Mutating a minibinder against a Kaistia DUF2442 protein

The target is a DUF2442 domain-containing protein from Kaistia.

Target sequence: MPQTAVTPDPRAIDVFVTEDMLLVGFADGRELSVPLAWSAKLLAGSEAARANCAILDEGARLSWPDLDEEIEVASLLRTR

Starting binder: SRYITWEEVIEAVYEAQRRYGFSDEAVEEVIRLAEEYRREGYSIASFLERLRNGIGEFPKEVRQIFYYILQWMAKHGLEADRSQ

In silico complex, binder last:
């Protein structure tokens, strides 16, 4: 089993930004949706800048270079 | 109604394509699977579970269309009927 003493945060394999939501997909088919307003930078960005996202650190971090925004996937999982 | 119909699944897929520029190939792959499930008498819930359980087997755009369908359902207050 990949899990050990502490359950690691799941690793993102997909990111998809819609007009009002940030959607993050995981290898087990689970999906996390967070209102785009969670990030002022994403909310203020163009569609093209929002679409330009890199998944870094083996799925632990999301980066939007055109918006100077980076989000740890774990922080999204802690969203109320 | 409260349950998504096959016609609404197809509508969501084409809306995703119109809004976000998914390729014809990805759209056709999703619709082909949906129509196969509909023809064989499977439920929409079964179709969605097929996409979820096989998520690692599908191209990125197919996976993103799947997430869009789920979000589209949530926005419209729709569920997938598991009967039949």

Every structure and outcome here comes from computer prediction, and none from laboratory measurement.

What happens with methionine in place of the binder's Ile55 and arginine in place of Lys75? The mutant falls far behind the starting design in the prediction. Ile55 rests against target Gly29, and Lys75 forms a salt bridge with target Asp20. The mutant has no reliable placement on the target, and either mutation could be responsible.

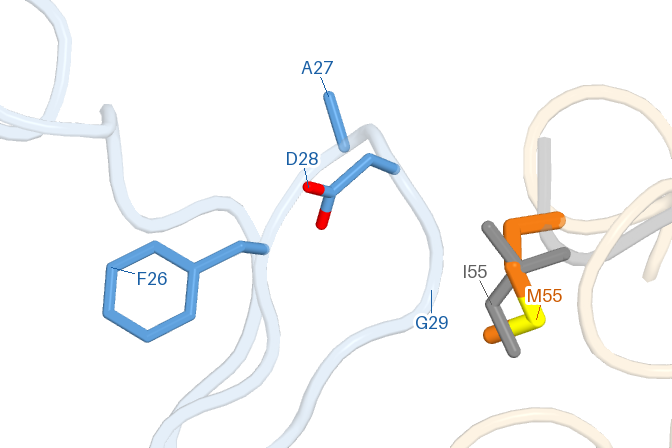
Methionine replaces binder Ile55 near target Phe26 to Gly29, with the old side chain gray, the new one orange and target residues blue. In every panel, a dashed line is a polar contact in that particular model; the text counts only contacts that most of the models share.

How about alanine in place of Arg63? This is predicted to be very damaging. In helix 4 of the binder, Arg63 lies against target Asp14 and pairs with its charge. Alanine has neither the reach nor the charge, which probably explains why the modelled complex becomes uncertain.

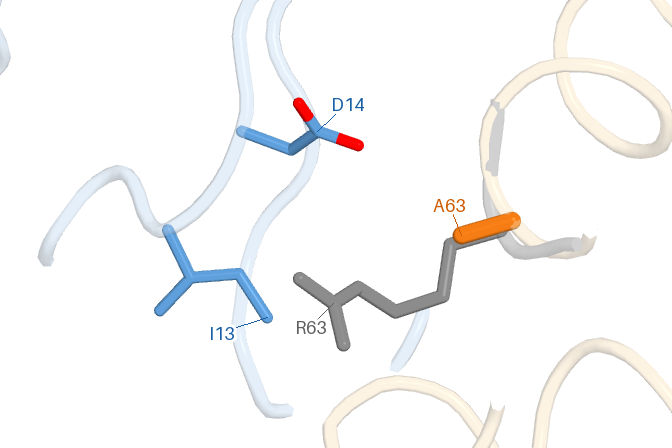
Alanine replaces binder Arg63 near target Ile13 and Asp14.

What does leucine in place of Tyr67 do? The modelled interaction gets stronger, so this mutant becomes the parent, the design that later mutations build on. Leucine gives up a hydrogen bond to target Asp14 and contact with Gly25 and Glu31, but reaches Val15, Leu23 and Val24, hydrophobic strand residues that seem to suit it. Nearby, binder Arg52 gains a salt bridge to target Glu31.

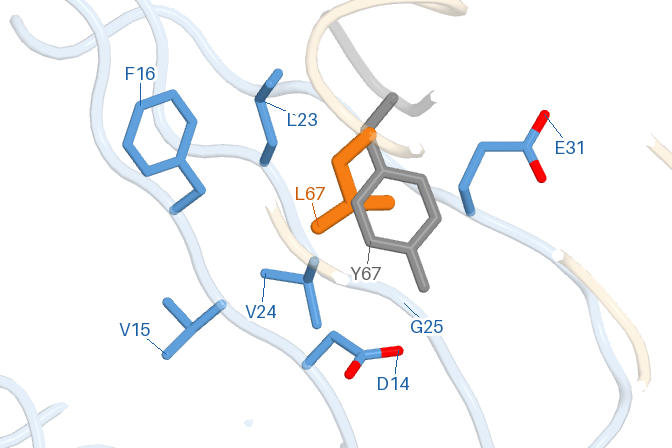
Leucine replaces binder Tyr67 beside target Asp14, Leu23, Val24 and Glu31.

Would leucine work in place of Arg52? The mutant is predicted to bind far more weakly, with no convincing pose. Besides pairing with target Glu31, this helix 3 arginine touches Gly29 and hydrogen-bonds to its backbone. Leucine can make neither polar interaction, a likely reason for the drop.

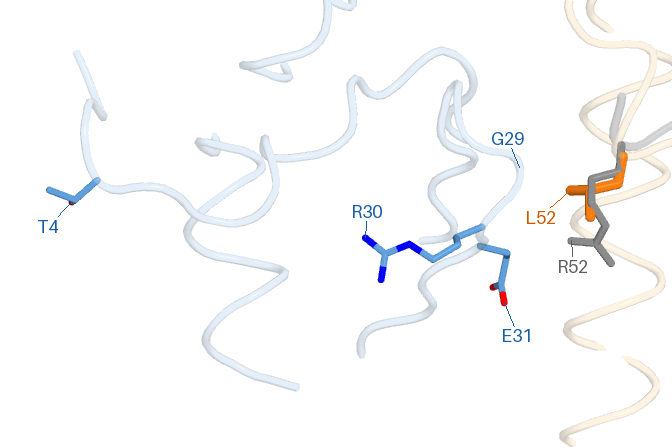
Leucine replaces binder Arg52 near target Gly29, Arg30 and Glu31.

What about arginine in place of Ile55, with tyrosine in place of Phe66? The pair outperforms the parent in silico, and both carry forward. Arg55 keeps contact with target Ile13 but loses Ala27. Where Phe66 had no lasting contact, Tyr66 leans on target Glu31 and hydrogen-bonds to it. The added hydroxyl may help, though this mutant cannot divide the credit.

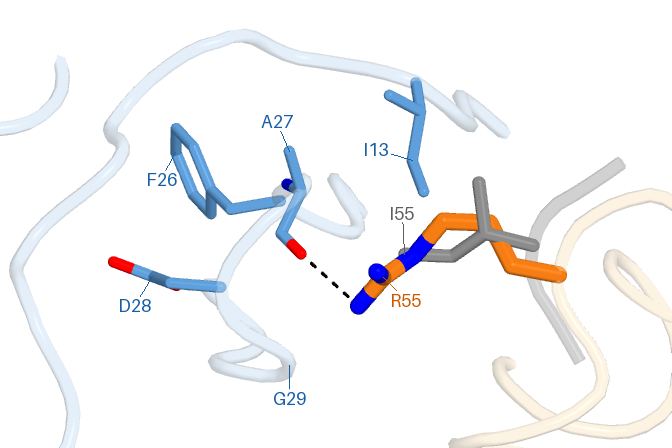
Arginine replaces binder Ile55 near target Ile13 and Ala27.

How does threonine fare in place of Tyr20? It underperforms badly in silico, leaving the binding pose in doubt. From helix 1, Tyr20 covers target Phe16 and Thr18 and hydrogen-bonds to the backbone of Glu19. Threonine has a hydroxyl too, but is presumably too short to do either job.

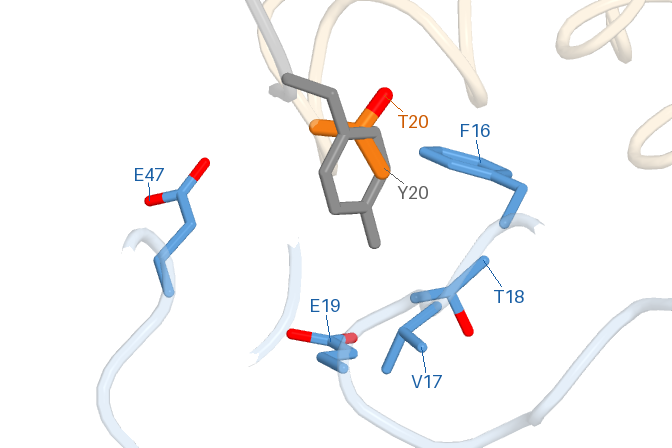
Threonine replaces binder Tyr20 near target Phe16, Thr18 and Glu19.

And alanine in place of Arg55? It comes out behind in the prediction. Alanine only grazes target Ile13, and binder Arg52 loses its salt bridge to target Glu31. This suggests that a longer side chain at position 55 helps seat helix 3.

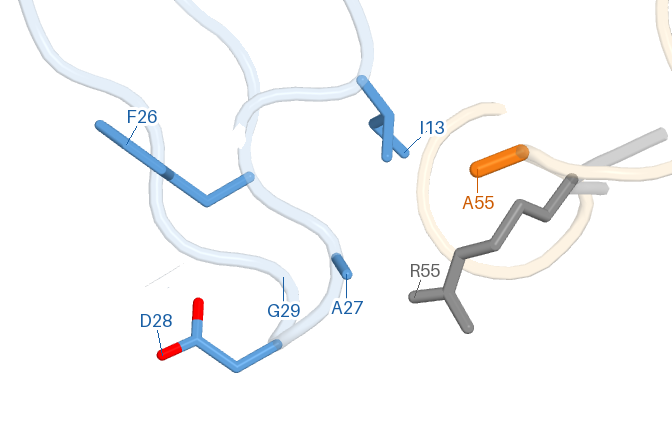
Alanine replaces binder Arg55 near target Ile13 and Phe26 to Gly29.

What comes of aspartate in place of Gln71? It is predicted to be advantageous and joins the parent. Glutamine touches target Met21 and Leu23 and hydrogen-bonds to Ser33. Aspartate keeps only the Leu23 contact and brings its negative charge close to target Asp20. Those changes look unfavorable, so the contacts do not explain the gain.

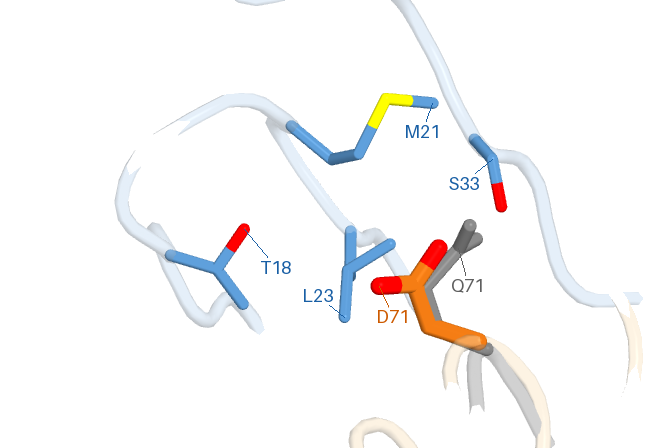
Aspartate replaces binder Gln71 near target Met21, Leu23 and Ser33.

What if histidine goes in place of Arg19 and glutamate in place of Asp71? The modelled interaction gets much weaker, and no dependable pose emerges. Mostly uncharged histidine is a poor substitute in the salt bridge to target Glu19, while glutamate might push its charge nearer target Asp20. Either or both could be at fault.

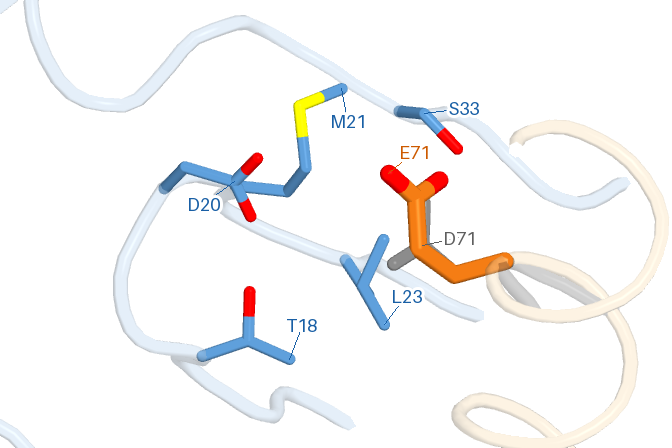
Glutamate replaces binder Asp71 near target Asp20 and Leu23, with the mutant overlaid on the parent's pose.

What happens with tyrosine back in place of Leu67? The reversal is predicted to bind more weakly. Tyrosine regains its hydrogen bond to target Asp14 and touches Gly25, but loses Val24. As in the earlier swap, leucine's hydrophobic fit appears to be worth more than that bond.

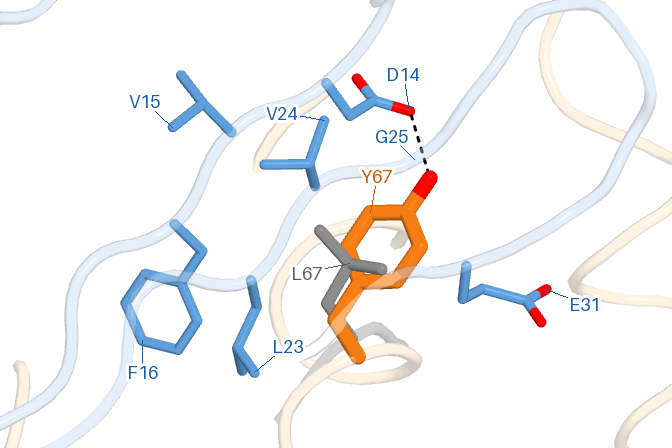
Tyrosine replaces binder Leu67 beside target Asp14, Val24 and Gly25.

How about glutamate in place of Arg55, with isoleucine in place of Arg63? This mutant comes out far behind in the prediction. In the current parent, both arginines form salt bridges with target Asp14, and Arg55 also bonds to Glu31 and the Phe26 backbone. The replacements still touch the target but lose these polar links, and Glu55 sets a like charge beside Asp14. Lost charge pairing is the likely cause, though the two effects cannot be separated.

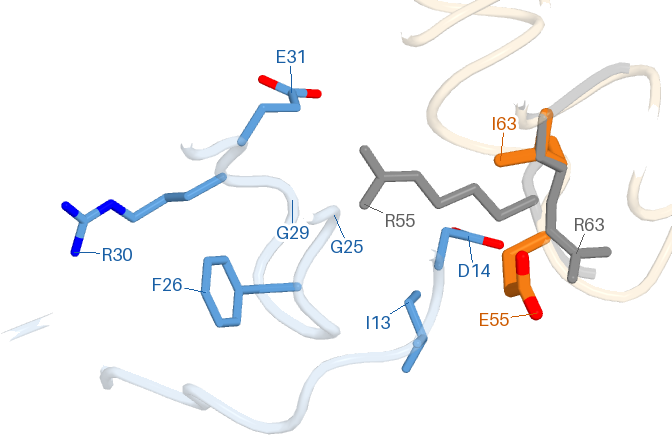
Glutamate and isoleucine replace binder Arg55 and Arg63 near target Ile13, Asp14 and Glu31.

Can lysine serve in place of Arg19? It is predicted to be tolerated, with about the same result as the parent, which keeps its arginine. Lysine preserves the salt bridge to target Glu19, suggesting that either positive side chain will do.

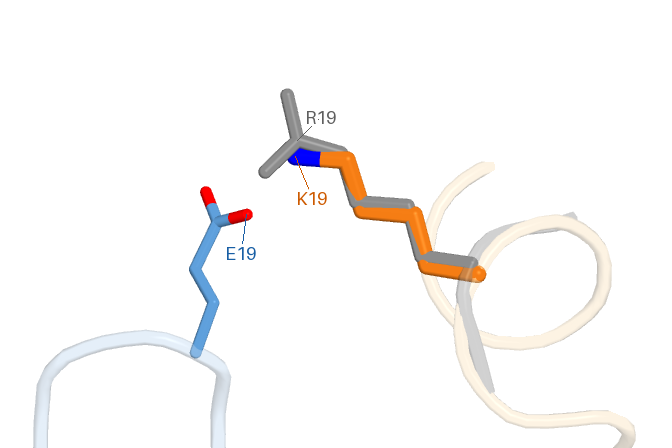
Lysine replaces binder Arg19 beside target Glu19.

What does tyrosine do in place of Phe22? Predicted binding weakens sharply. Either ring at this binder loop position sits against target Phe16, although in the mutant, binder Leu67 loses touch with target Asp14. The hydroxyl may disturb the fit, but the contacts hardly account for so large a drop.

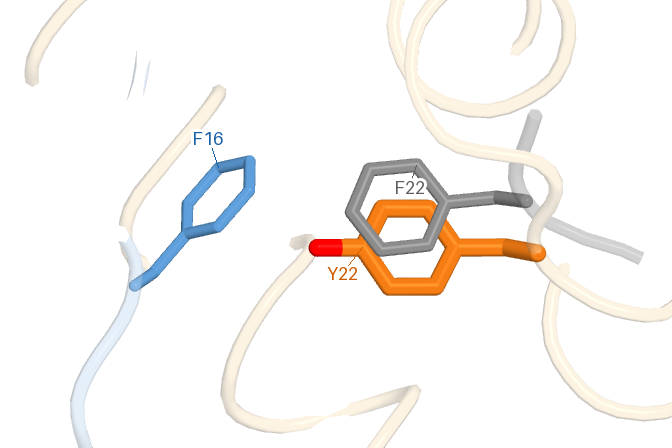
Tyrosine replaces binder Phe22 beside target Phe16.

What about glutamate in place of Tyr20 and asparagine in place of Lys75? Together they are predicted to be highly damaging, and the binder finds no clear placement. One removes the ring covering target Phe16, and the other removes the charge paired with target Asp20. The threonine mutant suggests that losing Tyr20 could be enough, so the cost of losing Lys75 is unknown.

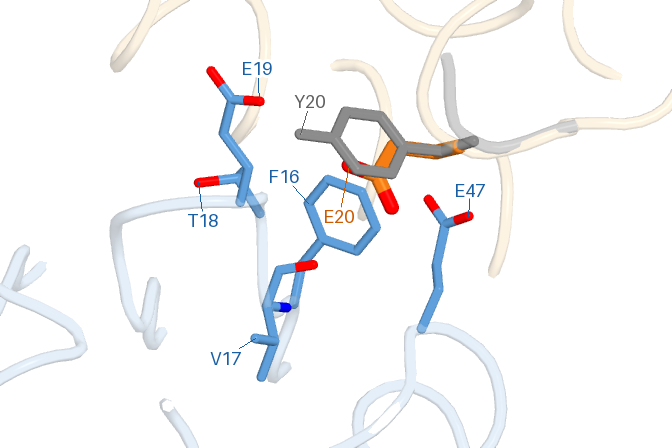
Glutamate replaces binder Tyr20 near target Phe16 and Glu19, with the mutant overlaid on the parent's pose.

Does serine in place of Asn53 matter? The modelled interaction is essentially unchanged, and the parent stays as it is. Neither residue makes a consistent contact with the target from this spot on helix 3, which fits the neutral result.

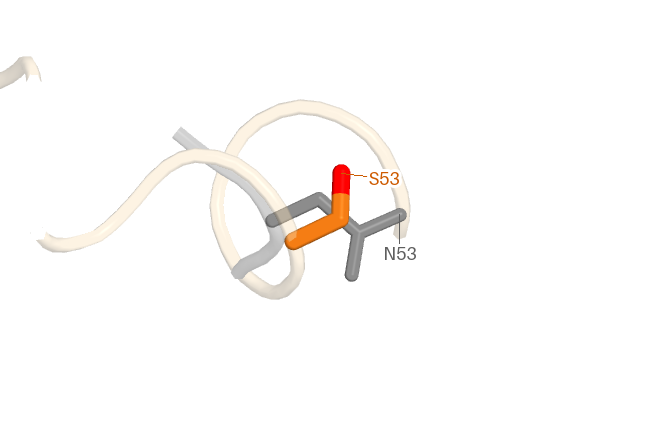
Serine replaces binder Asn53, with no target residue close enough to show.

What follows from aspartate in place of Arg52 and phenylalanine in place of Gln64? The mutant underperforms heavily in silico and has no trustworthy pose. Aspartate puts a negative charge where arginine touched target Gly29, near acidic Glu31. Phenylalanine cannot reproduce the hydrogen bond from Gln64 to the backbone of target Val15, and might crowd Phe16. Either change could explain the result.

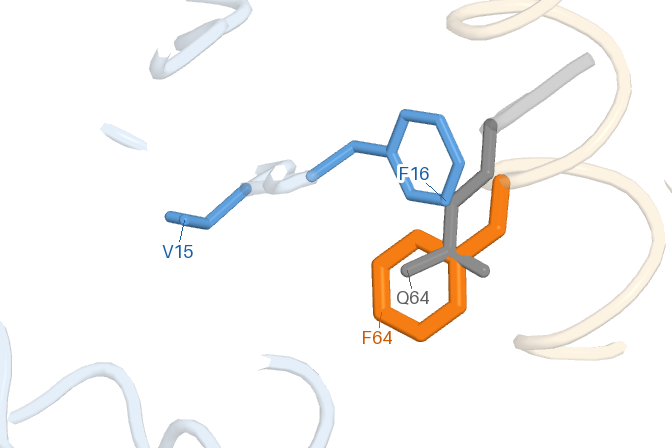
Phenylalanine replaces binder Gln64 near target Val15 and Phe16.

The best design overall carries Arg55, Tyr66, Leu67 and Asp71. It comes out far ahead of the starting binder in the prediction, with a confidently modelled interface.

Final binder: SRYITWEEVIEAVYEAQRRYGFSDEAVEEVIRLAEEYRREGYSIASFLERLRNGRGEFPKEVRQIYLYILDWMAKHGLEADRSQ

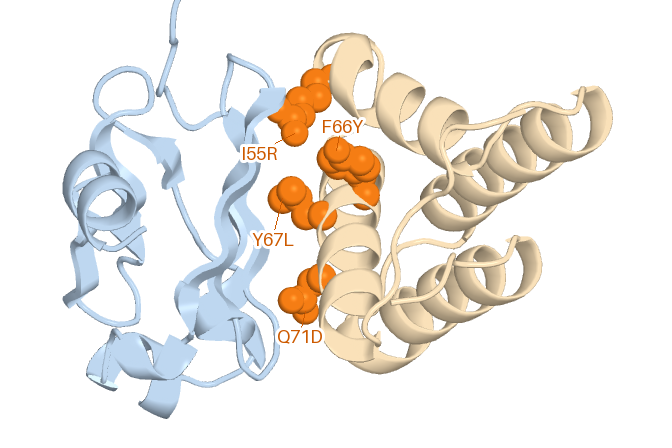
The final complex shows the target in pale blue and the binder in pale orange, with side chains that differ from the start as orange spheres.

The predictions favor a binder that covers the target's hydrophobic strand residues and meets the surrounding acids with positive charge. Binder Tyr20, Phe22 and Tyr68 gather around target Phe16, while Leu67 fits against Leu23 and Val24. Arg55 and Arg63 pair with target Asp14, Arg55 and Tyr66 engage Glu31, and Arg52 rests on Gly29. Binder position 19 takes arginine or lysine opposite target Glu19. Binder Gln64 and Lys75 also make polar contacts, though neither is tested alone, and aspartate is preferred to glutamine at 71 for unclear reasons.

The changes to avoid, according to these models, are removing the arginines at binder positions 52, 55 or 63, shrinking Tyr20, and putting tyrosine at 22 or 67. Acidic residues at 20, 52 and 55 also look risky, although each appears only alongside another mutation.